# Side-chain substitutions in a nanobody against a MerR family regulator

The target is a MerR family transcriptional regulator from Acidobacteriota.

Target sequence: MPLTVTNLARACGLSRSTVLYYESMGLLKAARRGTGNYRVYGERDLQRLRQVCLYRGAGLKLGDIRSILDRPLSDAAGVLERRLVELSGEIERLRDHQRAIARLLKKTDQLRRLPMVTKEKWVEIMKAAGFSAEDMHRWHAEFEKSAPQEHQEFLEFLHIPAEEVRSIRERSR

Starting nanobody (VHH) binder, numbered sequentially along the chain: QLQLVESGGGLVQAGGSMRLSCAASRNVFGFPMGWHRQAPGKQRELVAKIFFDYISYADSVKGRFTISRDNTKNTVYLQMNSLKVEDTAVYYCAAVTYREGEPYWGQGTQVTVSS

Predicted complex (target, then binder):
């Protein structure tokens, strides 16, 4: 079943320009030219483009995606694992930057004017609203039960070190 | 900025029922919310709390008050049944979120229970 660039792009929710860019990067094979000089793609090209979109949604770089698609059985797990490690490292580095900024703001006595929330501030807010220490423990338990990934992210938002985050989550199970 | 607006208060006879509403200006699902009350001359008291699927009540209202949530409307309700004169108070909705660094309070709604 022949597909035009427009049909291919529409099927994957992409612009025509993005599809052509992916072809130029080797993520799609060079299109055949049909009568009238139109690019023509087949069902195999659609399936490949869908795989590109899947890996792009997971945050992989285009070069790594091409590697996986060209040699899927031998390298896919390694490429994905390497990318996961890279992402984890980037997250930790950004958390360190946040912690450094928080320390600088604390030193300048501007904390009250800037809405920065730390672990200590979160506990103060909970207490000010009348919630007990038991309520806080229960809240963590319900958070972990209901939305474990978001619970992890919230604890990191409060600038809690990774070791302590693991401990809190373990106690919340 | 989060805003909480209470409604539904008023005058009711002892033994009656009343439903309070707290409309939030944005989605706060999962974060602690509660209903507080302050009777004349008394300290503010947390009487009902909700976070995620967990609900808890103060002993003074247990079995008579029911807190519930409609996430499509960002609204928390307090159904008050078998009202007593001692339930007379200003009722406040509160929410705790991480974005503003302090608890949010509504302006309150008066509930008066006459004998």

Every structure and every change in binding described here is a computed prediction, not a measurement.

1. Does P32→I, in the binder's CDR1, weaken binding? Prediction: yes, severely. In the starting design, P32 rests against target M126, F131 and W139, whereas the isoleucine variant cannot be placed reliably on the target. Isoleucine is also nonpolar, so the position may depend on proline's compact ring or its restraint of the backbone. The starting design remains the incumbent, the best design so far.

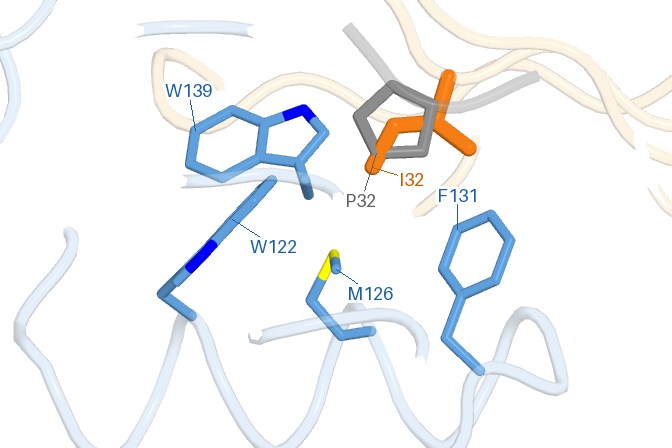
P32→I beside target W122, M126, F131 and W139, with the old side chain gray, the new one orange and target residues blue. In every panel, a dashed line is a polar contact in that particular model; the discussion ignores those that don't recur across predictions.

2. What effect does G101→L, in CDR3, have on affinity? Prediction: none that is discernible. Glycine only grazes target K121 and I125. Leucine reaches target R113, L114, P115 and K121 and makes a backbone hydrogen bond to K121, while binder F31 loses target F154. The added contacts bring no net advantage, and the incumbent stays.

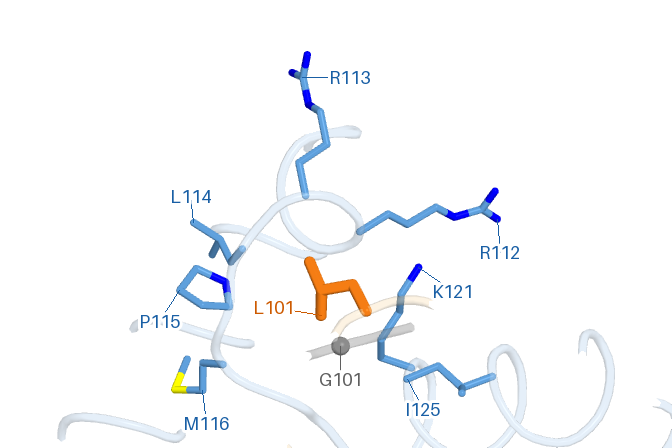
G101→L with target R113, L114, P115, K121 and I125.

3. Is P32→L + K49→W, spanning CDR1 and CDR2, an upgrade or a downgrade for binding? Prediction: a large downgrade. In the incumbent, K49 lies against target F131 and forms a salt bridge with target D135, which tryptophan cannot do. The variant has no dependable bound structure and is set aside. Losing the charge, the proline or both could be responsible.

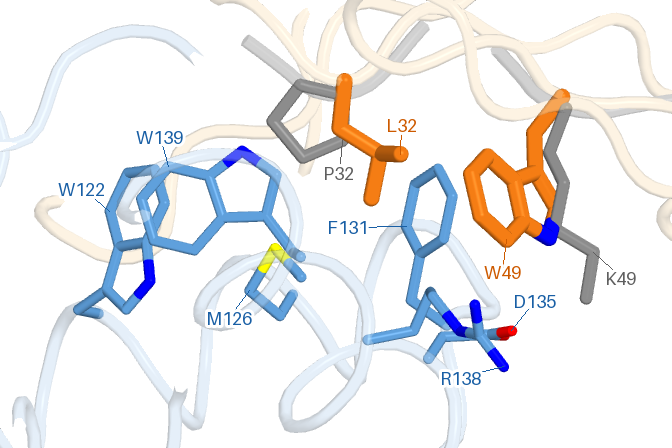
P32→L + K49→W laid onto the incumbent's pose, near target M126, F131, D135 and W139.

4. How does G30→W, in CDR1, compare with the incumbent in affinity? Prediction: it matches closely. The backbone hydrogen bond to target W139 survives, and the new ring meets target E150. Binder F51 also trades target E142 for D135. There seems to be room for bulk at position 30 but little reward, so glycine stays.

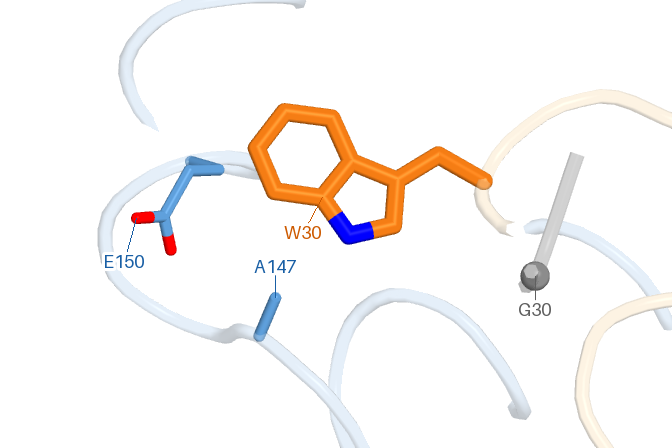
G30→W with target A147 and E150.

5. Does P32→S weaken binding? Prediction: yes, greatly. Small, polar serine is a poor chemical match for target M126, F131 and W139, and no reliable complex emerges. Since the larger isoleucine also fares badly, proline's particular shape or rigidity probably matters more than size alone. P32 is retained.

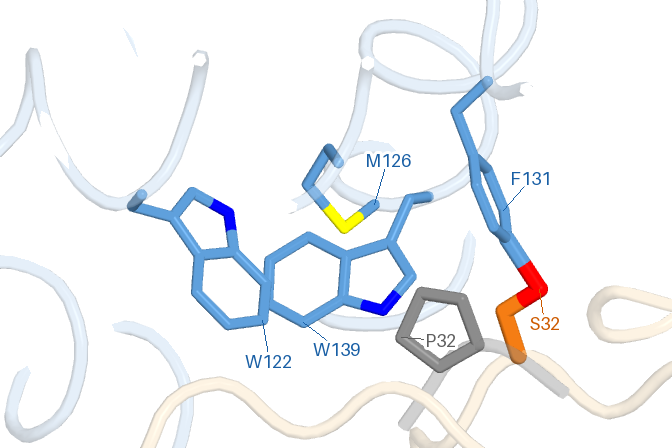
P32→S with target W122, M126, F131 and W139.

6. What does F51→H, in CDR2, do to affinity? Prediction: affinity falls sharply. The incumbent's phenylalanine lies along R138, W139 and E142 of a target helix. Histidine's smaller, more polar ring may cover that surface poorly, although the variant's placement is too uncertain to show new contacts. F51 stays.

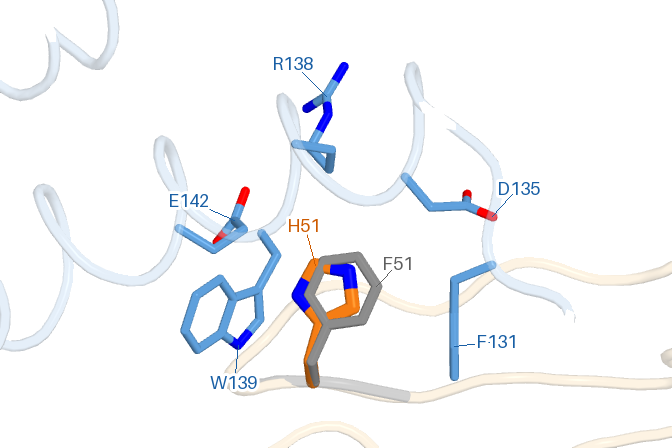
F51→H laid onto the incumbent's pose, near target R138, W139 and E142.

7. For binding, is F52→Y in CDR2 a step up or down? Prediction: neither, a sideways move. Both rings touch target W139, E142, F143 and S146, so the extra hydroxyl appears to be tolerated. Elsewhere, binder F31 loses target F154 and binder F51 loses target E142. The incumbent is unchanged.

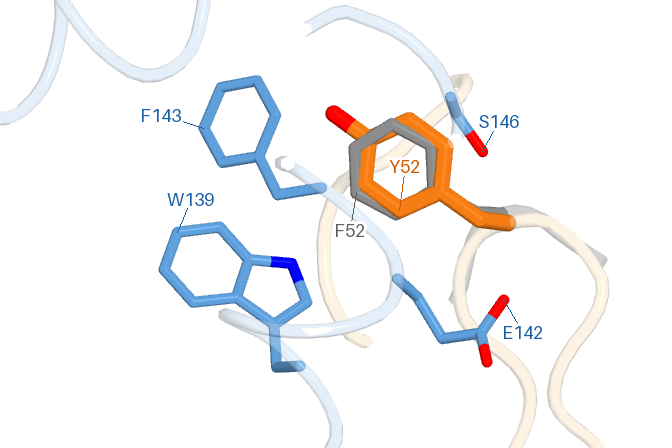
F52→Y with target W139, E142, F143 and S146.

8. How does the affinity of F52→A compare with the incumbent's? Prediction: it falls short. A methyl group cannot span the target surface from W139 to S146 as a ring does, and the variant finds no convincing bound arrangement. Together with the tyrosine result, this suggests that position 52 needs a broad side chain. Phenylalanine remains.

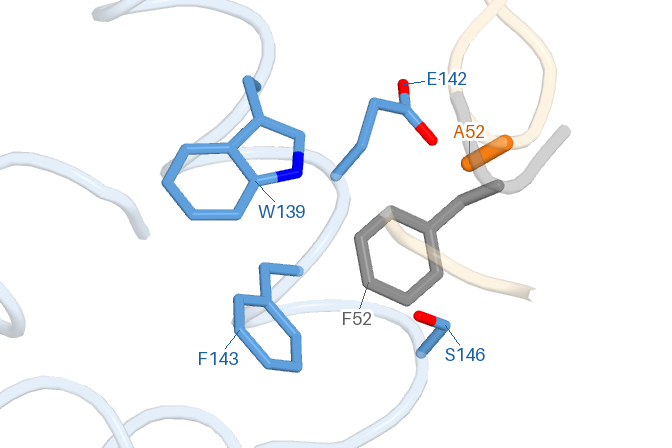
F52→A with target W139, E142, F143 and S146.

9. Does R99→V, in CDR3, weaken binding? Prediction: no, binding looks unaffected. Arginine has no consistent target partner in this incumbent, and valine merely brushes target L114, which may be why the charge is dispensable here. Binder G101 gains a backbone hydrogen bond to target K121, while binder F31 loses target F154. The substitution is not kept.

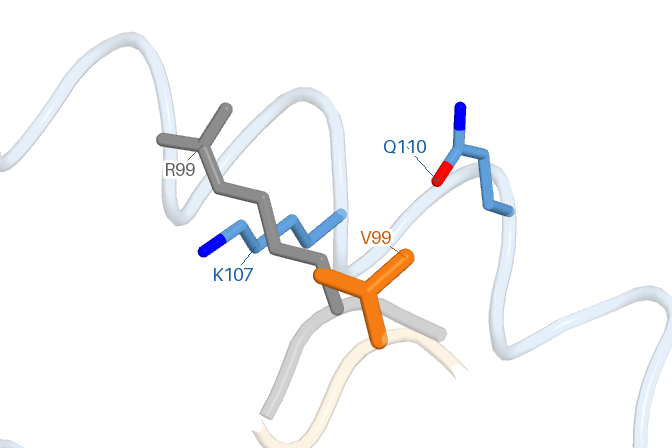
R99→V with target K107 and Q110, the incumbent laid onto the variant's pose.

10. What effect does P103→L, in CDR3, have on affinity? Prediction: affinity increases. Leucine keeps proline's contacts with target A128 and A129 but gives up I125. Elsewhere, binder Y98 gains target W139 and F143, binder F31 leaves target W122 and F154, and binder F51 trades target E142 for D135. Removing proline may let CDR3 settle Y98 against the target's aromatic rings. This variant becomes the incumbent.

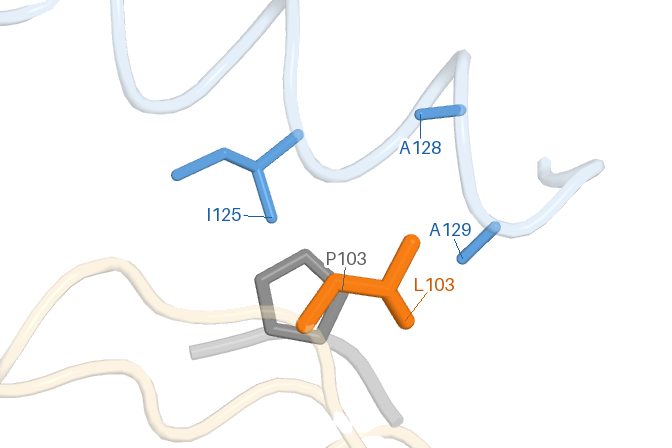
P103→L with target I125, A128 and A129.

11. With L103 in place, is G101→L an upgrade or a downgrade for binding? Prediction: an upgrade. Where glycine skims target V117, K121 and I125, leucine nestles against them and against target W122, F157 and L158. Binder P32 also gains target W122. The same substitution is neutral in variant 2, where it lies toward target R113 to P115, so L103 seems to help it reach this largely hydrophobic patch. The new incumbent carries both leucines.

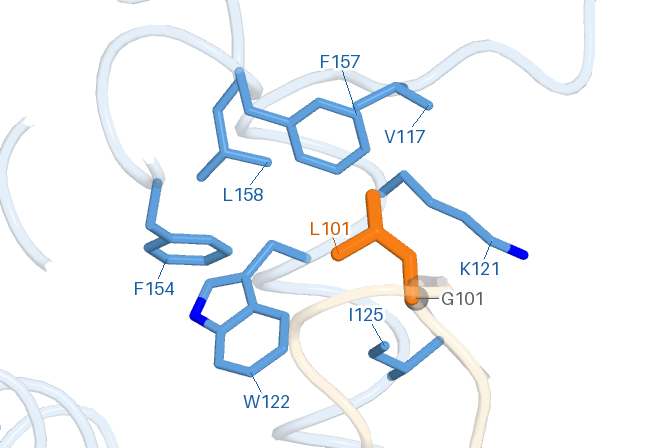
G101→L with target V117, K121, W122, I125, F157 and L158.

12. How does F51→I + V96→F, in CDR2 and CDR3, compare with the incumbent in affinity? Prediction: it falls far short. Position 51 keeps target F131, D135 and W139 but loses R138, while position 96 still meets target W122, I125 and M126. Binder P32 and Y98 lose target W122, binder L46 shifts from target F131 to G130, and binder D53 approaches the like-charged target E142. Isoleucine may cover too little, or phenylalanine may crowd its neighbours, but the effects cannot be separated. Neither is kept.

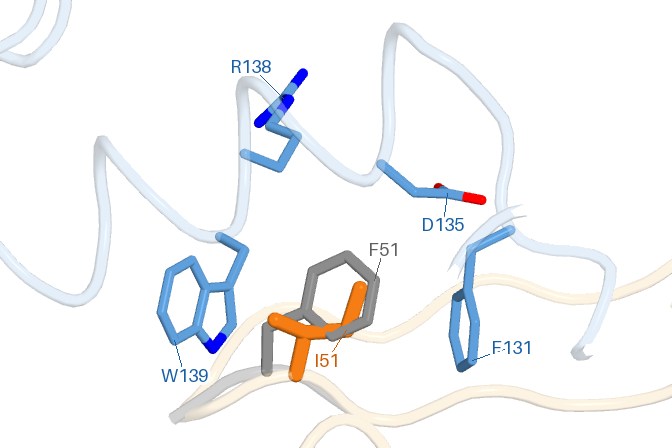
F51→I with target F131, D135, R138 and W139.

13. Does F29→V, in CDR1, weaken binding? Prediction: no, it looks much the same. Phenylalanine has only a glancing contact with target S146 and valine has no lasting one, as suits a peripheral position. Binder D53 again nears target E142, so that repulsion alone is unlikely to explain variant 12. The incumbent stands.

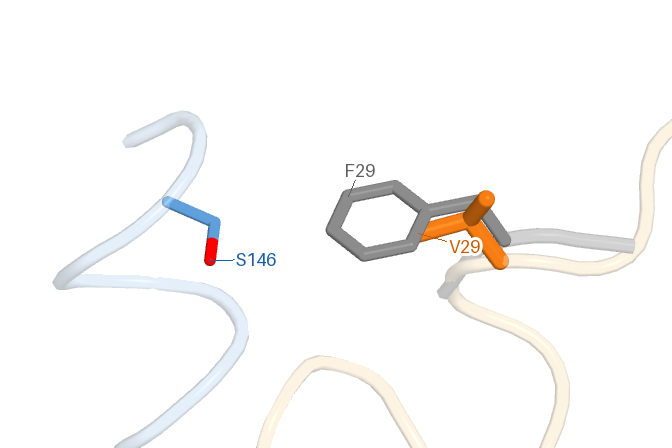
F29→V with target S146.

14. What does F29→Y + M33→V, both in CDR1, do to affinity? Prediction: affinity rises. Before and after, position 29 only grazes target S146 and position 33 only grazes target F131. Binder L46 gains target G130, binder F51 trades target D135 for E142, and binder P32 loses target W122. These shifts do not clearly explain the gain, and neither substitution can take sole credit. Both pass into the incumbent.

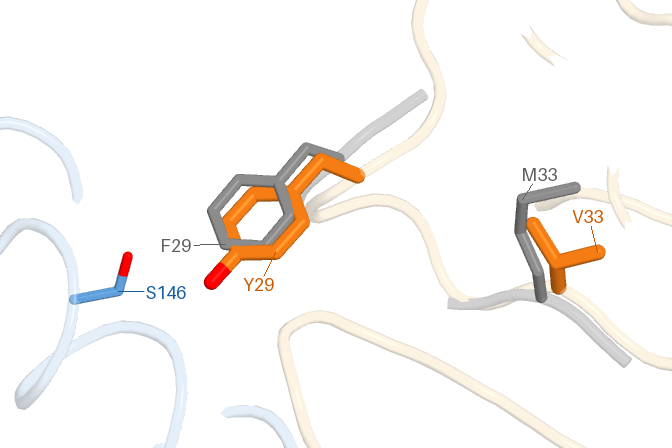
F29→Y + M33→V with target S146.

15. Is P32→G + Y54→F, in CDR1 and CDR2, an upgrade or a downgrade for binding? Prediction: a downgrade. Glycine loses target M126 and W139 and scarcely reaches F131, whereas phenylalanine preserves tyrosine's contacts with target R138 and E142. The other variants at position 32 make the missing proline the likelier cause, though Y54→F is not tested alone. The incumbent holds.

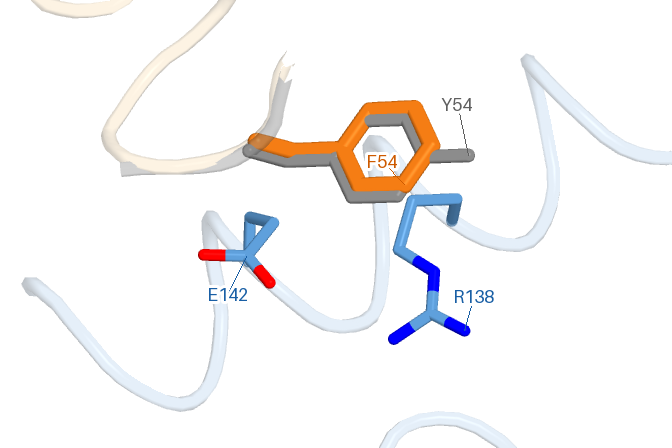
Y54→F with target R138 and E142.

The best design overall is variant 14, which carries F29→Y + M33→V + G101→L + P103→L. It is predicted to bind far better than the starting design, and its interface is modelled with confidence.

Final sequence: QLQLVESGGGLVQAGGSMRLSCAASRNVYGFPVGWHRQAPGKQRELVAKIFFDYISYADSVKGRFTISRDNTKNTVYLQMNSLKVEDTAVYYCAAVTYRELELYWGQGTQVTVSS

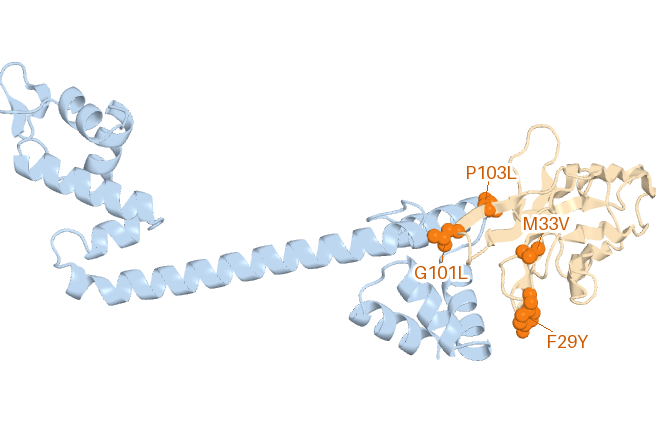
The whole final complex, with the target pale blue, the binder pale orange and the side chains that differ from the start as orange spheres.

Against this target, the predictions favor a binder that covers the nonpolar helical surfaces around target W122 and W139 and the loop residue F131. In CDR1, they favor proline at 32, with the backbone at 30 hydrogen bonding to target W139, and Y29 and V33 taken as a pair. In CDR2, they favor phenylalanine at 51 and either phenylalanine or tyrosine at 52. Binder Y54 lies on the same target helix, and binder K49 pairs with target D135. From the framework, H36 hydrogen bonds to the backbone of target A129, and L46 covers target G130 and F131.

In CDR3, the predictions favor leucine at 103, against target A128 and A129, together with leucine at 101, which helps only once L103 is present. Binder V96 and Y98 extend the nonpolar coverage, and in the final model Y98 and R99 form a hydrogen bond and a salt bridge, respectively, with target E150. The predictions argue against replacing P32, putting histidine at 51, trimming 52 to alanine or combining F51→I + V96→F.